Mutating a nanobody against an Escherichia fimbrial protein

The target is a fimbrial protein from Escherichia, or possibly one domain of it. Its site consists mostly of helices, with a short connecting loop.

Target sequence: MLSKKNAIIPTTGISEYAFWCIIELCSVRSDKVIKALYEYMVLKHSRNVSCNNNGVSNGYFGCCLAKVEHVIRIVEELLSHHNGAAKKEDLAVIEK

Starting nanobody: EVQLVESGGGLVQAGGSLRLSCVASGITISGRIMAWYRQPPGNERDWVATIARGLEQYADSVKGRFTVSRDNAKNTLYLQMNSLEPEDTATYYCWDARSGIWGQGTLVTVSS

Backbone model:
């Protein structure tokens, strides 16, 4: 649940909870690249280390990271739109 | 309606083992991203382990001691906890990423 207005989901240093929610939304299915993304985004390892540790090419990782970043951008757009709609209808809402 | 029901918690001495179960209804758990979290007394809920198809990922504090698994036929998620330490004392929660639903939790107390 995001209660903060205009929160930006960072591409590095995100929580494990946020990471797994984002992966649920993404079309990324490779276990290896998901592990590399975890190391990069959650553990804040460098891209090269994350790819090398998991046997993932830098190019393929970049393609998958772009998909993740796209999902994050769309989620932020939806949150921004929802907050605007909530102000019109009500004081302020989510989720578990 | 999605429900997740945890069980298997209890009192155990340090060094002991427990297996937690999370029985799901209203969803089929096969292939889903599901996780275990725990909330130590007076603290925030912490991630423990995630299972996603063939991928398992663990918090550093539990690696090598805990194993997440699932039995698709029983629609049940498991957490095998070995070499338990007093710091593992917490209420353990099952979570399904797709639905966002949490279980009610099962208490694990590890005595020294």

Residues are numbered sequentially along each chain, without an antibody numbering scheme. Nothing here is measured at the bench: every structure and every effect on binding is a model's prediction.

In the starting complex, target Trp20 lies among binder Ile33 in CDR1, Thr50, Leu55 and Gln57 in CDR2, and Trp95 in CDR3. The binder's framework also takes part, with Tyr37 and Trp102 against target Tyr17, and Trp47 against target Glu16 and Tyr38.

The first variant, p.Trp95Val, changes the tryptophan that rests against target Tyr17, Trp20 and Cys21. Carrying it, the nanobody is predicted to be a far weaker binder than the starting design. The model cannot place it reliably, probably because a small, branched valine cannot fill the space of an indole ring.

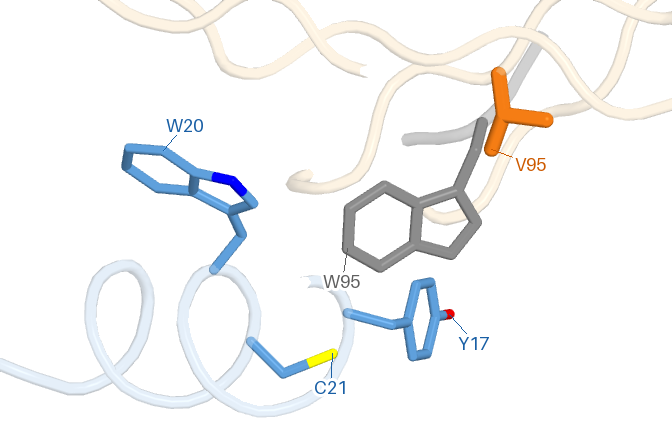
The p.Trp95Val mutation, with the old side chain in gray, the new one in orange, and target Tyr17, Trp20 and Cys21 in blue. Each close-up shows one of several predicted models, with close polar atoms joined by dashes; some don't hold up in repeat predictions, and the text doesn't count them.

Next, p.Trp95Phe offers the same three target residues a different aromatic ring. Predicted affinity falls steeply relative to the start, again without a dependable pose. Aromatic character alone seems insufficient, and the breadth of tryptophan's fused rings may be what counts.

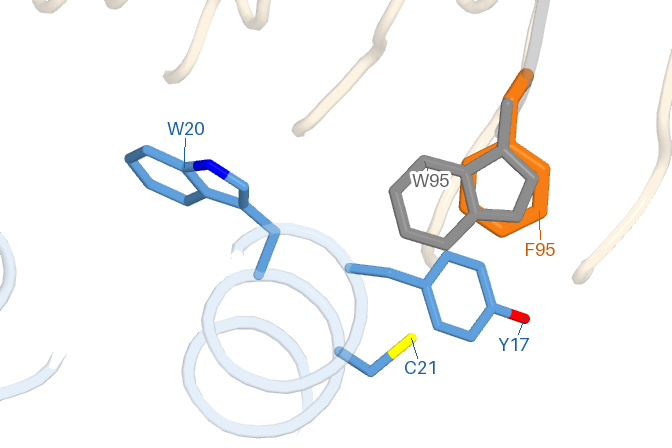
The p.Trp95Phe mutation beside target Tyr17, Trp20 and Cys21.

Consider p.Ile33Leu with p.Gly100Ala. Binder Ile33 touches target Trp20, Ile23 and Glu24, while Gly100 in CDR3 has no lasting contact. The pair improves modelled binding and is carried forward. Leu33 keeps target Trp20 and Ile23, and Ala100 stays off the interface. Elsewhere, the binder's Leu55 backbone gains a hydrogen bond to target Asp31, and Arg98 stops packing against target Glu24 but retains its salt bridge there. Leucine's shape may seat the binder better, though neither mutation is tested alone.

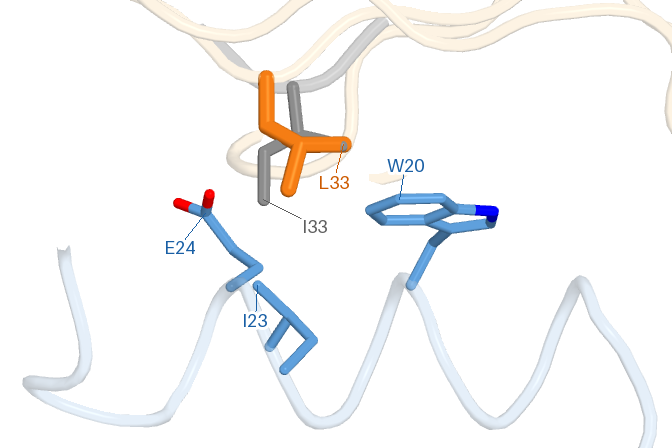
The p.Ile33Leu mutation beside target Trp20, Ile23 and Glu24.

In CDR2, p.Arg53Met replaces a positive charge close to target Arg29, while p.Leu55Lys replaces a leucine lying against target Trp20, Asp31, Ile34 and Lys35. Relative to the best design so far, they make a much poorer predicted binder, whose position is uncertain. A lysine beside target Ile34 and Lys35 could both sacrifice hydrophobic packing and add repulsion, but the methionine may share the blame.

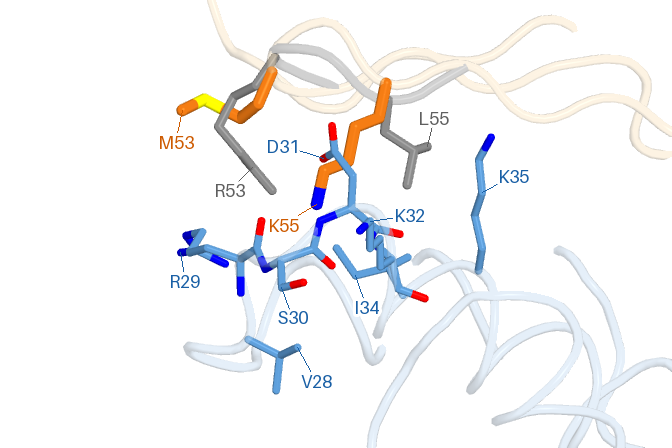
The p.Leu55Lys and p.Arg53Met variant laid onto the earlier design's pose, near target Arg29, Asp31, Ile34 and Lys35.

Another variant combines p.Leu33Phe, at the contact with target Trp20 and Ile23, and p.Arg98Gly, at the CDR3 salt bridge to target Glu24. The model suggests that this greatly hinders recognition, and it finds no convincing complex. The ring may crowd the target helix, while glycine removes a charge pair and may loosen the loop.

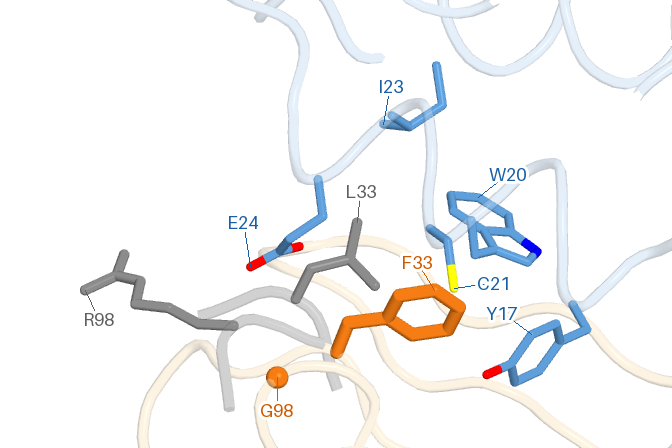
The p.Leu33Phe and p.Arg98Gly mutations near target Trp20, Ile23 and Glu24.

The pair p.Leu33Lys and p.Arg53Tyr alters that same leucine and the arginine near target Arg29. So mutated, the nanobody is expected to bind much less strongly. No trustworthy contacts emerge, but burying a charge against target Trp20 and Ile23 is a plausible cost.

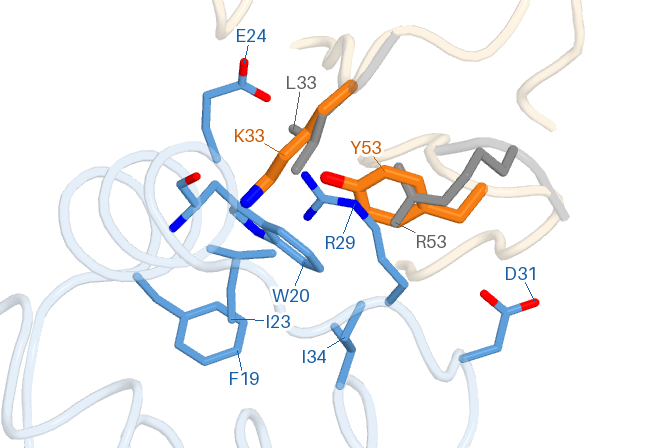
The p.Arg53Tyr and p.Leu33Lys variant laid onto the earlier design's pose, near target Trp20, Ile23 and Arg29.

Binder Gln57, changed by p.Gln57Met, lies against target Trp20 and Tyr38. Carrying methionine, the nanobody is predicted to be a stronger binder than the best design so far, and the mutation is kept. Met57 retains both aromatic neighbors and also reaches target Lys35. A flexible, nonpolar side chain probably suits these rings and the lysine's hydrocarbon stem better than an amide does. The gain comes despite the loss of the backbone hydrogen bond from binder Leu55 to target Asp31.

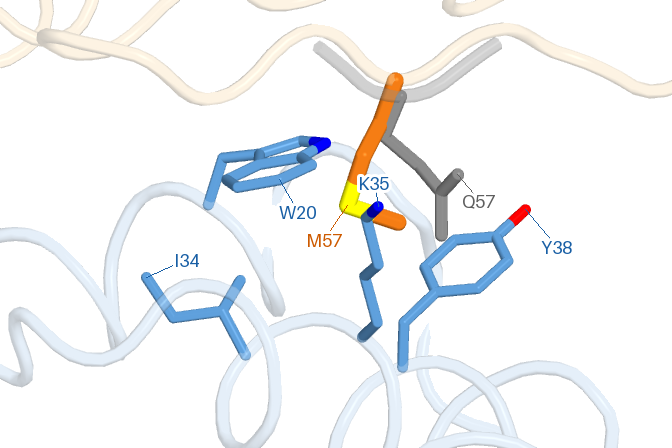
The p.Gln57Met mutation among target Trp20, Ile34, Lys35 and Tyr38.

Now p.Thr50Val is paired with p.Arg98Leu. Binder Thr50 both touches and hydrogen-bonds to target Trp20, whereas Arg98 by now only grazes target Glu24. Computed affinity drops sharply, and the binder has no settled position. Valine resembles threonine in shape but lacks its hydroxyl, so the missing hydrogen bond is a reasonable suspect, although Leu98 may contribute.

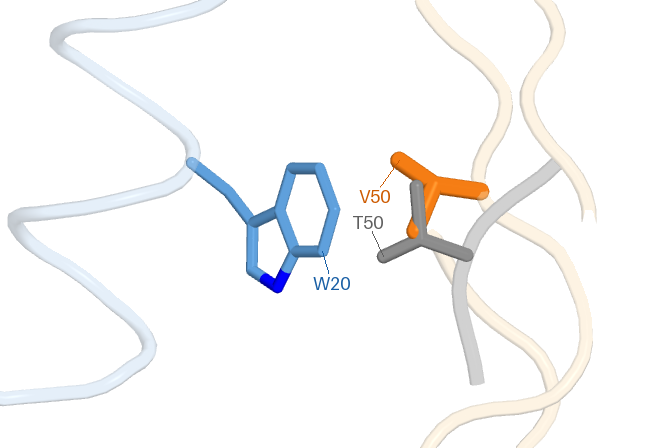
The p.Thr50Val mutation beside target Trp20.

Take p.Ala52Ile with p.Arg98Lys. Binder Ala52 in CDR2 makes no consistent contact, and Arg98 has just its marginal one with target Glu24. Predicted binding improves, and both mutations join the best design so far. Ile52 reaches target Ile34, while Lys98 remains peripheral. Binder Arg53 now lies against target Arg29, hydrogen-bonds to its backbone and has a salt bridge with target Asp31. Binder Leu33 picks up target Glu24, and Leu55 leaves target Trp20. The larger residue at position 52 may fill a hydrophobic gap and position its neighbor, but its effect is not separated from that of Lys98.

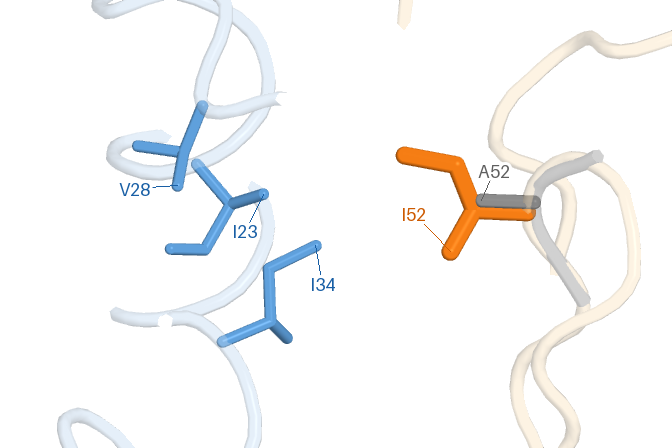
The p.Ala52Ile mutation near target Ile23, Val28 and Ile34.

On its own, p.Arg53Val replaces the arginine that engages target Arg29 and Asp31. Relative to the best design so far, it makes a far poorer binder in the model. Val53 has no persistent contact, and binder Ile52 loses target Ile34, suggesting that the long arginine helps hold this part of CDR2 in place.

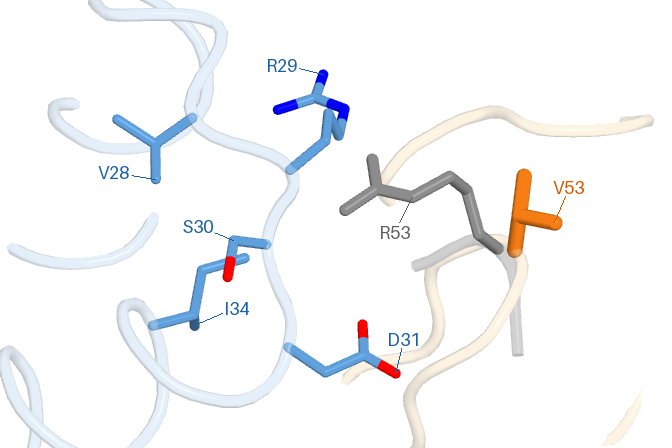
The p.Arg53Val mutation near target Arg29, Asp31 and Ile34.

The combination of p.Thr50Ser and p.Lys98Ile changes the hydrogen-bond partner of target Trp20 and the lysine skimming target Glu24. The model suggests that recognition suffers badly. Yet Ser50 keeps both the bond and the packing, and Ile98 rests against target Glu24, so the local contacts do not explain the result. The losses lie elsewhere: binder Leu33 leaves target Ile23 and Ile52 leaves target Ile34, perhaps reflecting a shift in how the binder sits.

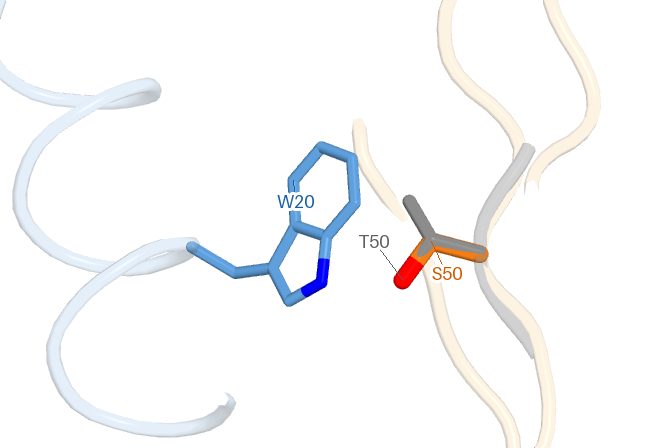
The p.Thr50Ser mutation beside target Trp20.

Together, p.Thr50Ile and p.Trp95Leu change two neighbors of target Trp20, the second of which also meets target Tyr17 and Cys21. With these mutations, the nanobody is expected to bind far less strongly, and its placement is unreliable. Losing either the hydroxyl or the broad ring could be responsible, and the latter would agree with the single mutations at position 95.

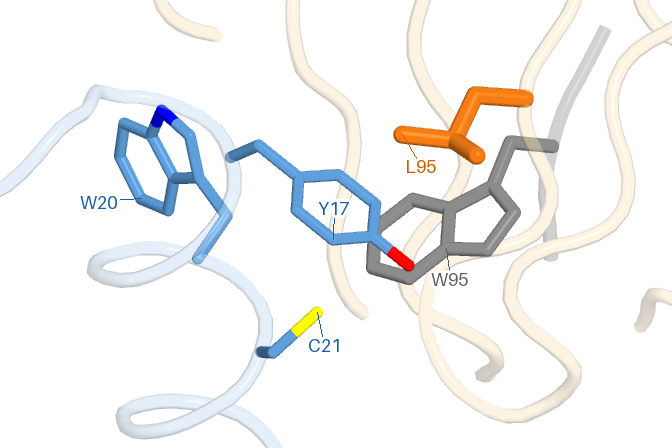
The p.Trp95Leu mutation beside target Tyr17, Trp20 and Cys21.

With p.Arg53Phe, a ring replaces the arginine bonded to target Arg29 and Asp31. Carrying it, the nanobody is predicted to be weaker than the best design so far. Phe53 still leans on target Arg29 but makes neither polar interaction. That remaining packing may explain why the setback is smaller than with valine.

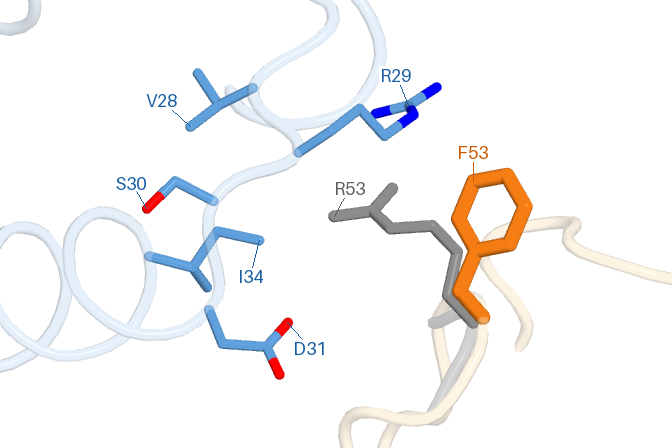
The p.Arg53Phe mutation near target Arg29, Asp31 and Ile34.

Two acids enter with p.Arg53Glu and p.Ala97Asp, replacing the salt-bridge partner of target Asp31 and a CDR3 alanine touching target Glu24. Predicted affinity falls a long way, with no credible pose to inspect. Each new carboxylate would face a negative target residue, making repulsion a likely cause.

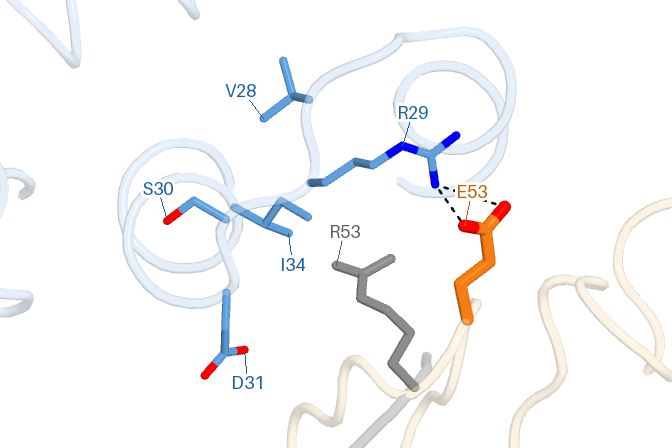
The p.Arg53Glu mutation near target Arg29, Ser30 and Asp31.

Consider p.Leu33Phe with p.Leu55Tyr. Binder Leu33 contacts target Trp20, Ile23 and Glu24, and Leu55 contacts target Asp31 and Ile34. Modelled binding worsens greatly, and no clear arrangement emerges. The rings may be too bulky. Both variants containing Phe33 fare poorly, though neither isolates it.

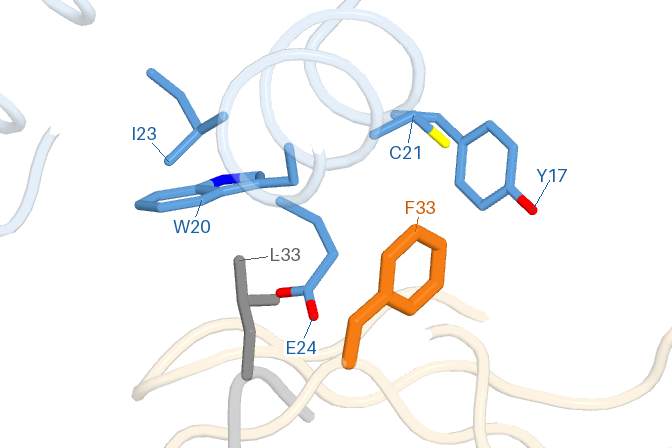
The p.Leu33Phe mutation beside target Trp20, Ile23 and Glu24.

The pair p.Leu55Ser and p.Lys98Asn replaces the leucine on target Asp31 and Ile34 and the lysine at the edge of target Glu24. So changed, the nanobody is expected to bind less strongly. Ser55 hydrogen-bonds to target Asp31, Asn98 does so to target Glu24, and binder Ile52 gains target Trp20. However, position 55 loses target Ile34, and binder Leu33 loses target Glu24. New hydrogen bonds must compete with water and may not repay the lost packing.

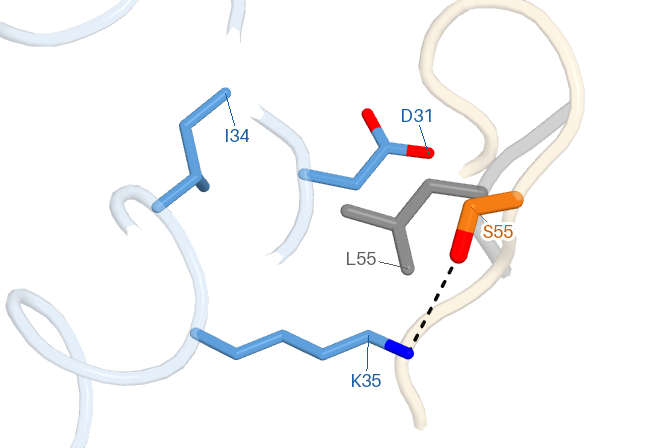
The p.Leu55Ser mutation beside target Asp31, Ile34 and Lys35.

The best design overall carries p.Ile33Leu, p.Ala52Ile, p.Gln57Met, p.Arg98Lys and p.Gly100Ala. It is predicted to bind far better than the start, with a confidently modelled interface.

Final sequence: EVQLVESGGGLVQAGGSLRLSCVASGITISGRLMAWYRQPPGNERDWVATIIRGLEMYADSVKGRFTVSRDNAKNTLYLQMNSLEPEDTATYYCWDAKSAIWGQGTLVTVSS

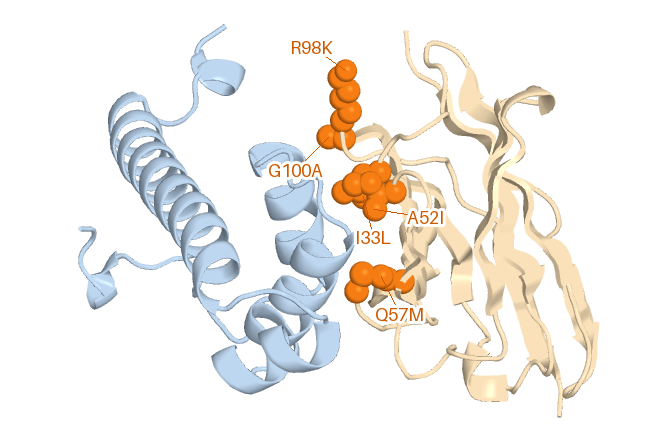
The whole final complex, with the target in pale blue, the binder in pale orange, and side chains that differ from the start as orange spheres.

The predictions favor a binder that closely surrounds target Trp20 and extends nonpolar contact toward target Ile34 and Tyr38. Single mutations give the clearest support to three binder residues: a broad tryptophan at 95, a flexible methionine at 57, and an arginine at 53 that reaches the target's Arg29 backbone and Asp31. Paired mutations point, less firmly, to leucine at 33 and 55, isoleucine at 52 and threonine at 50. The framework aromatics Tyr37, Trp47 and Trp102 remain in the interface but are untested, while positions 98 and 100 end with little or no contact.

The predictions also favor avoiding smaller side chains at 95 and nonpolar replacements at 53. With the caution that paired mutations require, they argue against rings or charges at 33 and 55, acids facing target Glu24 and Asp31, and trading hydrophobic packing for extra hydrogen bonds.